# Interface changes in an antibody Fv against a Parasphingorhabdus VOC family protein

The surface covered by the binder comprised two helical stretches and an adjoining loop of a VOC family protein from Parasphingorhabdus. The binder was an antibody Fv with a heavy chain (HC) and a light chain (LC). All structures and outcomes described here were computed, and none was measured in a laboratory.

Target sequence, possibly one domain of the protein: MITGLHHVQLAMPEAGEEQAREFYSELLDIPERTKPATLQANGGCWFEKEQVRVHLGIERDFRPAKKAHPAFQASDFHNLMEKLKNAGYRIQSAEPVDHHSRFFVNDPFGNRIEFINAESEF

Starting Fv: VH: QVQLVQSGAEVKKPGASVKVSCKASGYRFTFRRINWVRQAPRQGLEWMGMIIPLLDEARYAQKFKDRVTMTRDTSTSTVYMELSSLRSEDTAVYYCARLFLSSDEPGSDYWGQGTLVTVSS VL: DIVMTQTPLSLSVTPGQPASISCRSSESLKEIAGLTFFYWYLHKPGQPPQLLIYLVSNRASGVPDRFSGSGSGTDFTLKISRVEAEDVGVYYCMQDEDFTPTFGGGTKVEIK

A model of the two together, with the target as the first chain:
Amino acid sequence: MITGLHHVQLAMPEAGEEQAREFYSELLDIPERTKPATLQANGGCWFEKEQVRVHLGIERDFRPAKKAHPAFQASDFHNLMEKLKNAGYRIQSAEPVDHHSRFFVNDPFGNRIEFINAESEF
Amino acid sequence: QVQLVQSGAEVKKPGASVKVSCKASGYRFTFRRINWVRQAPRQGLEWMGMIIPLLDEARYAQKFKDRVTMTRDTSTSTVYMELSSLRSEDTAVYYCARLFLSSDEPGSDYWGQGTLVTVSS
Amino acid sequence: DIVMTQTPLSLSVTPGQPASISCRSSESLKEIAGLTFFYWYLHKPGQPPQLLIYLVSNRASGVPDRFSGSGSGTDFTLKISRVEAEDVGVYYCMQDEDFTPTFGGGTKVEIK
């Protein structure tokens, strides 16, 4: 039976690794994890912190999805929103879900990312 | 320490262009957008536009959209603002600024020292 | 573009007395996840502008507690409970809701 979400796979264009590191590792504080040697030739970056696992793979002819997106739970939610805005990311508001505030941001490649205020347990 | 150091004062004739540089130091250059704000004599502050260094994207105030270009060079941590078709009313002090806001730094903006651009015939 | 209108245009205050500056936006500023991107600046001649208040009511680092901000929607206020000589300058409100920041026209504060 399914017991949990292991990771999310997102995509980016060729040569996107530095932008991915700046956004996911430096700005979002999800440290890069070195990919297994057998997968390094494919390019891309893995970012992992505790149970949060985000993989950015290179996709030829990459086009971001307009609706599909991961959602991250965030502590220090307002500070995170300010960091993203200060870095130049447009904050897209949305109605709360189950009494949790949230917003959306497009990552450097146009991937839609949701952030939800962590007020409850998982 | 965060610093924004701008290029020196310029005198230009109407119809010319000016390019002002702003070198950033003391922080991760790609972490913050850089804004350009000007103040003409006896006038208020006027936002001109911003550059998003990570994305190499700029956004401009509608008033300046057709005359301004903002660029960046990540290897030197420098942003540029070029204003074309200068008029006498473009005489102003031009500031680059990391406007902000964050509670993770002692709640402070960082502004360049200002660059006086004088447009006269 | 959102127009920010400040009143009064100038204010002459006896030292130690309160001062109040109003700023009205042409459109209601959105509250995004509980935050309104509205700010107050002090600009003294020969210096770059200095941030005083961020996100409506939070004092920037080093700003004395005699400064306070409040408001929502279209109406925002900066109050100085006891004006001091160092408070002289031009005060600007600014909004940055959607990456097109706009400043108010300014309020000049002087000591009588």
């Amino acid at each position: 039976m399914i017991t949990g979400l292991h990771h999310v796979q997102l995509a980016m264009p060729e040569a996107g690794e530095e932008q991915a590191r700046e956004f996911y590792s430096e700005l979002l504080d999800i440290p890069e994890r070195t990919k297994p040697a057998t997968l390094q030739a494919n390019g891309g970056c893995w970012f992992e912190k505790e149970q949060v696992r985000v993989h950015l793979g290179i996709e030829r002819d990459f086009r971001p999805a307009k609706k599909a997106h991961p959602a991250f739970q965030a502590s220090d939610f307002h500070n995170l929103m300010e960091k993203l805005k200060n870095a130049g990311y447009r904050i897209q508001s949305a109605e709360p879900v189950d009494h949790h505030s949230r917003f959306f941001v497009n990552d450097p490649f146009g991937n839609r990312i949701e952030f939800i205020n962590a007020e409850s347990e998982f | 320490q965060v610093q924004l150091v701008q290029s020196g004062a310029e005198v230009k004739k109407p119809g010319a262009s000016v390019k002002v540089s702003c070198k950033a130091s003391g922080y991760r250059f790609t972490f913050r957008r850089i804004n350009w704000v000007r103040q003409a004599p006896r006038q208020g502050l006027e936002w001109m536009g911003m550059i998003i260094p990570l994305l190499d994207e700029a956004r401009y105030a509608q008033k300046f959209k057709d005359r301004v270009t903002m660029t960046r060079d990540t290897s030197t941590s420098t942003v540029y603002m070029e204003l074309s078709s200068l008029r006498s009313e473009d005489t102003a002090v031009y500031y680059c600024a990391r406007l902000f806001l964050s509670s993770d730094e002692p709640g402070s903006d960082y502004w360049g020292q200002g660059t006086l651009v004088t447009v006269s015939s | 573009d959102i127009v920010m209108t400040q009143t009064p245009l100038s204010l002459s205050v006896t030292p130690g007395q309160p001062a109040s500056i109003s700023c009205r936006s042409s459109e209601s500023l959105k509250e995004i996840a509980g935050l309104t991107f509205f700010y107050w600046y002090l600009h003294k001649p020969g210096q770059p502008p200095q941030l005083l208040i961020y996100l409506v009511s939070n004092r920037a680092s080093g700003v004395p507690d005699r400064f306070s901000g409040s408001g929502s929607g279209t109406d925002f206020t900066l109050k100085i409970s006891r004006v001091e000589a160092e408070d002289v300058g031009v005060y600007y409100c600014m909004q940055d809701e959607d990456f097109t920041p706009t400043f108010g026209g300014g309020t000049k504060v002087e000591i009588k």

Numbering is sequential along each chain, and residues without HC or LC belong to the target. Each variant was made from, and compared with, the working design, meaning the best one so far.

## The loops around target Lys85 to Arg90

For HC p.Arg59Leu, no appreciable change in binding was predicted. The CDR-H2 arginine had only grazed target Arg90, and leucine made no lasting contact, suggesting a peripheral position. The starting design was kept.

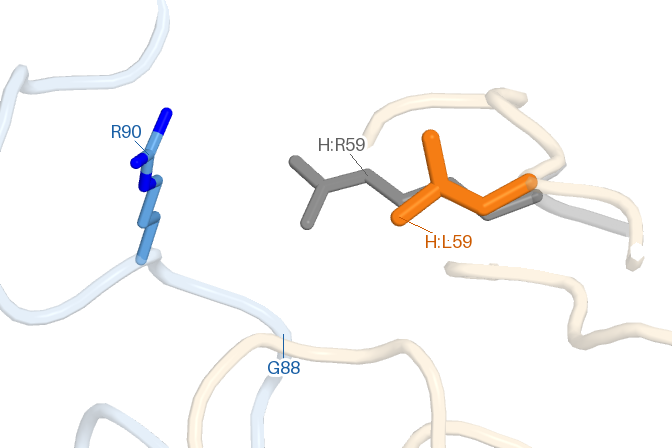
HC p.Arg59Leu near target Gly88 and Arg90, with the old side chain gray, the new one orange and target residues blue. Each close-up shows one of several predicted models, with close polar atoms joined by dashes; the text goes by what most predictions agree on, which may be fewer bonds.

Once LC p.Gly34Met + LC p.Phe37Tyr was introduced, binding was expected to fall sharply. In CDR-L1, the glycine had made no stable contact, while the phenylalanine had rested against target Lys85. The variant could not be placed reliably on the target, so contacts could not explain the loss. It was set aside.

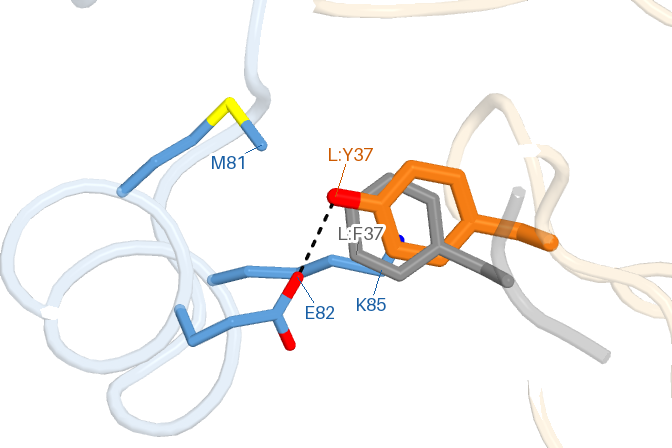
LC p.Phe37Tyr with target Met81, Glu82 and Lys85.

Carrying HC p.Leu55Phe, the Fv was predicted to bind better than the working design. Leucine at this CDR-H2 position had lain against target Pro108, whereas phenylalanine met Gly88 and Tyr89. Glycine leaves its backbone exposed, which may suit a broad, flat ring. The change was carried forward, although HC Thr30 lost its hydrogen bond to target Glu22.

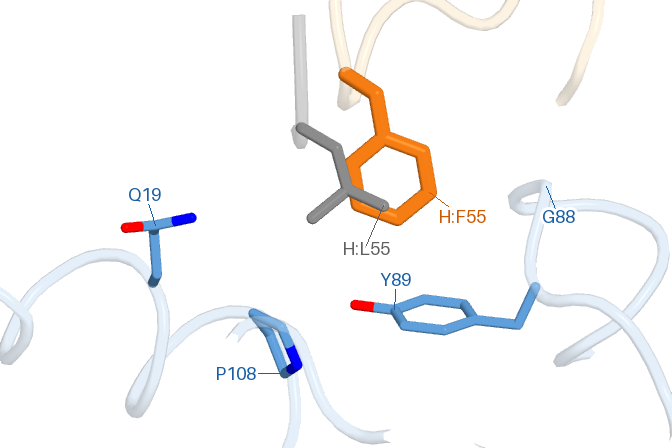
HC p.Leu55Phe with target Gln19, Gly88, Tyr89 and Pro108.

## The heavy chain at target Asn86 and Glu22

For HC p.Arg32Thr, modelled binding remained about the same. Both side chains at this CDR-H1 position merely brushed target Asn86 and Ala87, so neither length nor charge seemed to matter much here. The change was not retained.

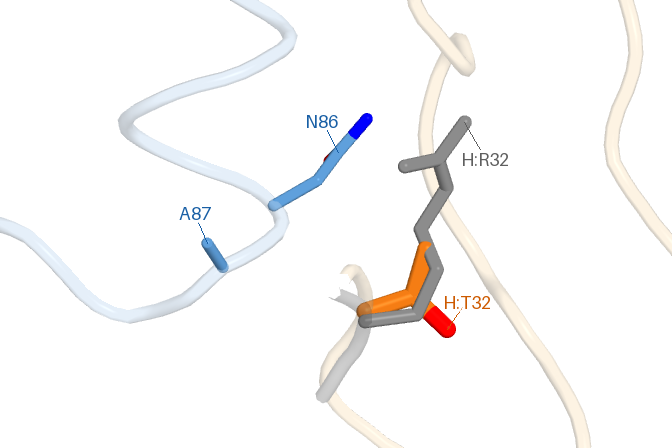
HC p.Arg32Thr beside target Asn86 and Ala87.

Incorporating HC p.Arg32Ser + HC p.Leu101Met raised predicted affinity. Serine stayed as marginal as arginine had been. In CDR-H3, leucine had only skimmed target Glu82 and Asn86, but methionine settled against Asn86, and neighbouring HC Ser102 reached Glu82. The flexible methionine may have fitted the helix surface better, though its effect was not isolated. Both changes entered the working design.

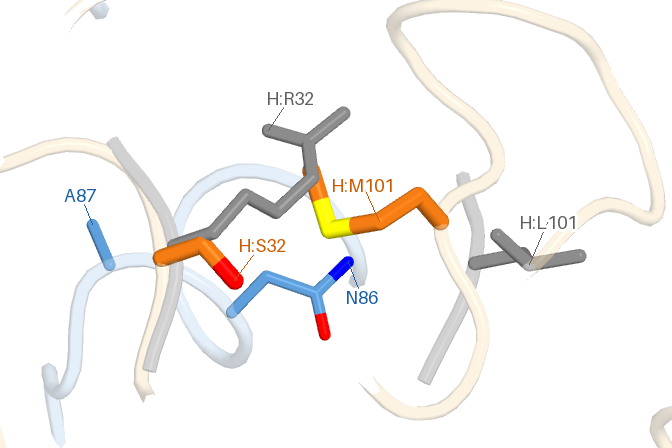
HC p.Arg32Ser + HC p.Leu101Met with target Asn86 and Ala87.

For HC p.Thr30Lys, the computed change in binding was an increase. Threonine had scarcely reached target Glu22 and Ala87, whereas lysine formed salt bridges with Glu22 and Glu26. These acids lie about one helical turn apart, a spacing that probably suited a long, positive side chain. The lysine was kept, despite some lost contacts at HC Arg33 and HC Met101.

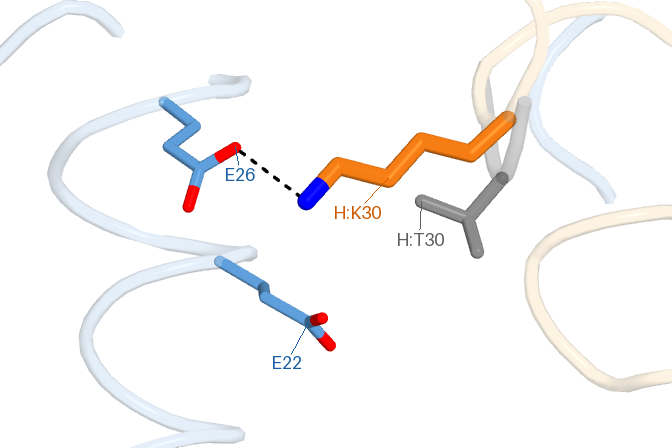
HC p.Thr30Lys with target Glu22 and Glu26.

## The target helix end and the Gly88 loop

With HC p.Leu54Lys + LC p.Phe37Asn in place, binding was expected to drop far below that of the working design. HC position 54 exchanged packing against target Tyr89 for a salt bridge with Glu22. LC position 37 exchanged packing against target Met81 and Lys85 for a hydrogen bond to Lys85. The salt bridge from LC Asp98 to target Arg90 also disappeared. The new polar contacts apparently did not repay the lost packing, and the pair was dropped.

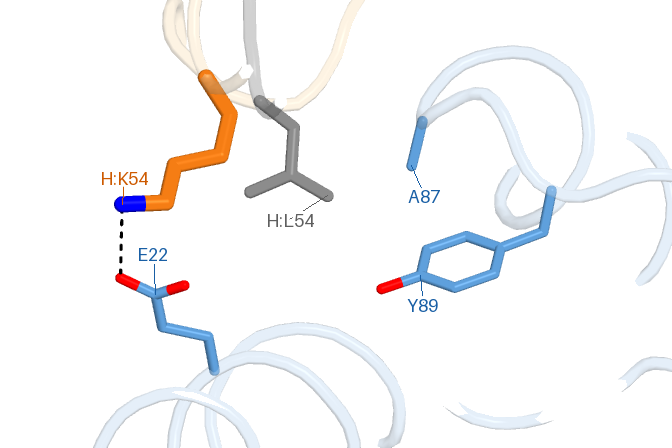
HC p.Leu54Lys with target Glu22, Ala87 and Tyr89.

Carrying HC p.Arg33Leu + HC p.Phe55Val, the Fv was predicted to bind worse. Leucine preserved the main-chain hydrogen bond to target Asn86, added packing there and removed a positive charge near Lys85. Valine, however, lost the ring's contacts with Gly88 and Tyr89. Any relief of repulsion seemed insufficient to compensate, and neither change was kept.

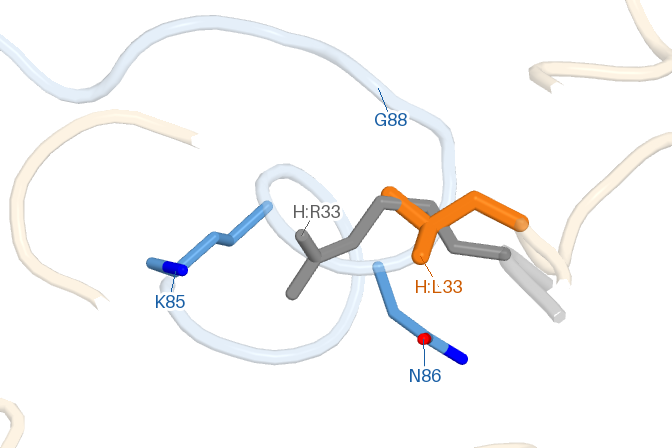
HC p.Arg33Leu with target Lys85, Asn86 and Gly88.

For HC p.Ser32Arg + HC p.Met101Leu, predicted binding held level. Arginine replaced serine's hydrogen bond to target Asn86 with packing, and leucine lay against Asn86 where methionine had most recently contacted Glu82. Reversing the earlier favorable pair thus had no clear cost in this background, which the contacts did not explain. The working design stood.

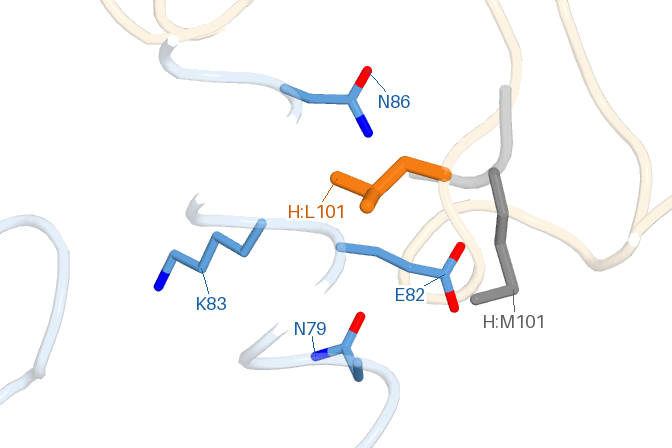
HC p.Met101Leu with target Asn79, Glu82, Lys83 and Asn86.

Incorporating HC p.Phe55Val alone reduced predicted affinity. Phenylalanine had covered target Gly88 and Tyr89, while the short, branched valine held no persistent contact. Together with the leucine comparison, this suggested that the site rewarded the reach and flat face of a ring. Phenylalanine was retained.

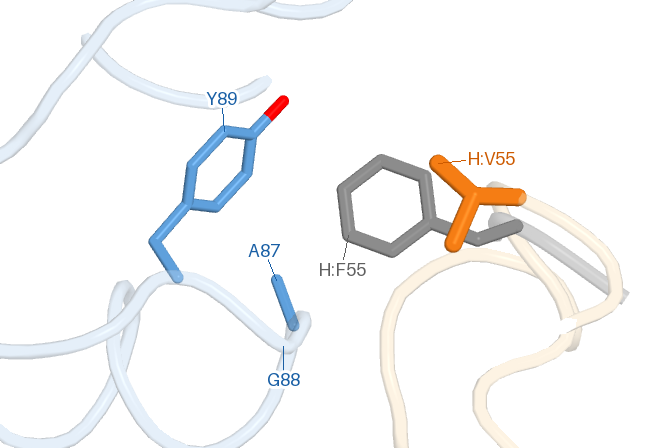
HC p.Phe55Val with target Ala87, Gly88 and Tyr89.

## CDR-L3 at target Lys85

For HC p.Arg98Tyr + LC p.Asp96Glu, the computed effect on binding was negligible. The CDR-H3 arginine had only grazed target Asn86, and tyrosine found no stable partner. In CDR-L3, glutamate reproduced aspartate's salt bridge and backbone hydrogen bond to target Lys85. Neither change was carried forward from this variant.

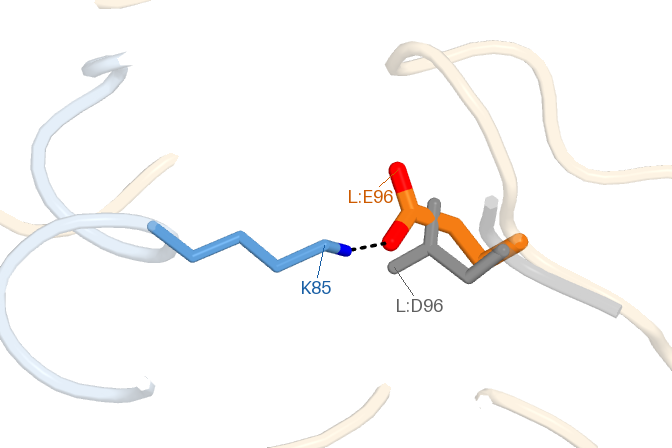
LC p.Asp96Glu beside target Lys85.

Once HC p.Ser32Arg + LC p.Asp96Glu was introduced, binding was expected to increase. Arginine again traded a hydrogen bond for packing at target Asn86, while glutamate kept the Lys85 salt bridge without the backbone hydrogen bond. HC Arg33 regained contacts with the Lys85 backbone and Gly88, HC Ser103 packed against Asn79, and HC Lys30 lost its bridge to Glu26. Each change had already appeared in a neutral pair, so the gain may have depended on the combination. This variant became the working design.

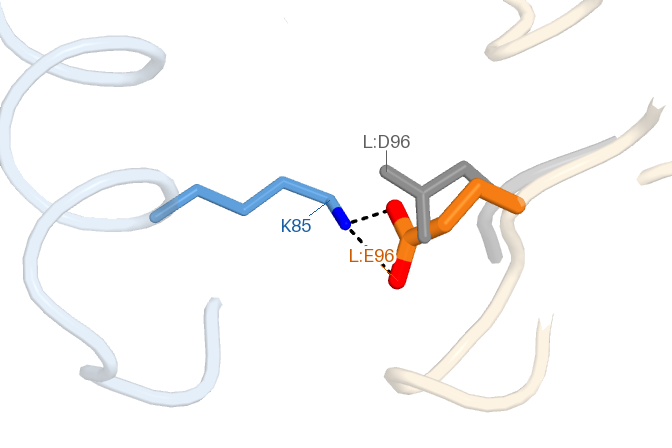
LC p.Asp96Glu with target Lys85.

## The margins of CDR-H3 and CDR-L3

Carrying HC p.Pro106Asp + LC p.Pro101Ile, the Fv was predicted to bind much like the working design. Neither position engaged the target consistently before or after, and contacts gained and lost elsewhere in the heavy chain may have balanced. Both prolines were kept.

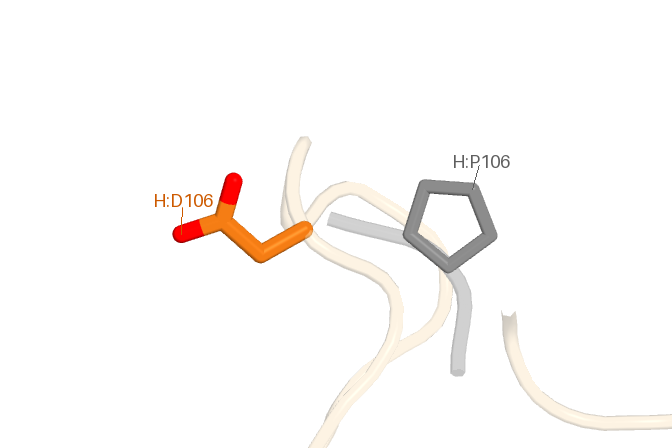
HC p.Pro106Asp, with the old binder laid onto the new pose and no target residue close enough to draw.

For HC p.Asp104Glu, modelled binding was essentially unchanged. A backbone hydrogen bond to target Asn79 gave way to packing against the same residue. This CDR-H3 position seemed to accept either acid, and aspartate stayed.

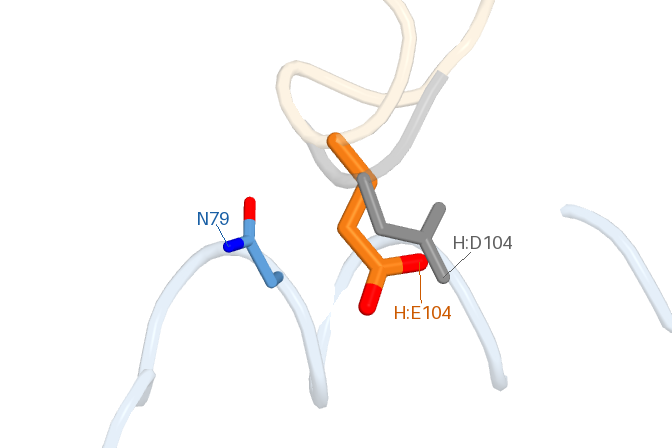
HC p.Asp104Glu beside target Asn79.

Incorporating LC p.Pro101Ile alone did not appreciably alter predicted affinity. Neither proline nor isoleucine held a contact with the target, consistent with a tolerant position outside the interface. The change was not adopted.

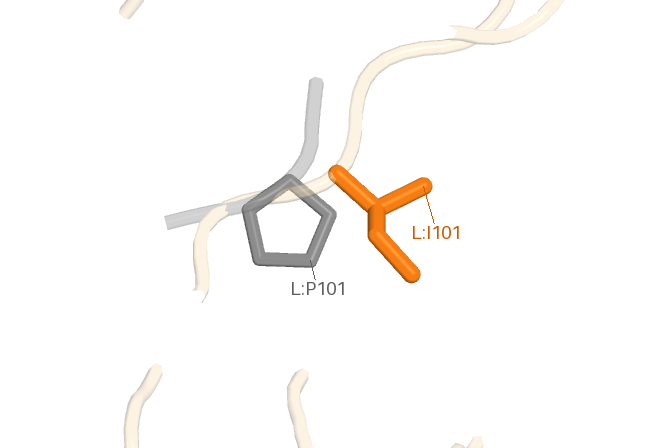
LC p.Pro101Ile, with no target residue close enough to draw.

## The interface as a whole

The best design carried HC p.Thr30Lys + HC p.Leu55Phe + HC p.Leu101Met + LC p.Asp96Glu, with HC position 32 back at its original arginine. Its predicted binding was far better than that of the start, and its interface was modelled with confidence.

Final Fv: VH: QVQLVQSGAEVKKPGASVKVSCKASGYRFKFRRINWVRQAPRQGLEWMGMIIPLFDEARYAQKFKDRVTMTRDTSTSTVYMELSSLRSEDTAVYYCARLFMSSDEPGSDYWGQGTLVTVSS VL: DIVMTQTPLSLSVTPGQPASISCRSSESLKEIAGLTFFYWYLHKPGQPPQLLIYLVSNRASGVPDRFSGSGSGTDFTLKISRVEAEDVGVYYCMQEEDFTPTFGGGTKVEIK

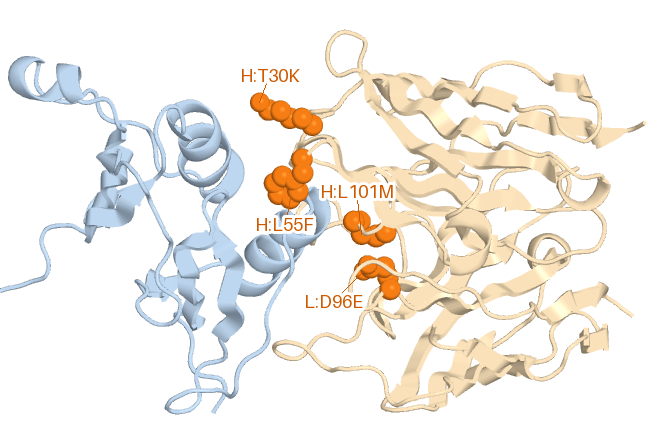
The whole final complex, with the target pale blue, the binder pale orange and side chains that differ from the start as orange spheres.

The predictions most clearly favored an aromatic ring at HC position 55, over target Gly88 and Tyr89, and a long, positive side chain at HC position 30, facing the Glu22 and Glu26 helix. Each was supported by a single change. HC Met101, and LC Glu96 with HC Arg32, were favored only within paired changes.

The preferred model also surrounded target Lys85 with an acid at LC position 96 and the rings of LC Phe37 and LC Phe99, matching lysine's charged tip and nonpolar stem. LC Asp98 paired with target Arg90, and HC Arg33 hydrogen-bonded to the backbone at the helix end. HC Phe31, HC Leu54 and LC Leu35 supplied nonpolar packing at target Leu27, Tyr89 and Met81, respectively.

The predictions argued against shrinking HC Phe55. They also urged caution in replacing LC Phe37, which changed in both of the steepest losses, although the accompanying changes at LC Gly34 and HC Leu54 could have been responsible. Overall, they favored adding complementary charge where it could reach the target without giving up aromatic or aliphatic packing.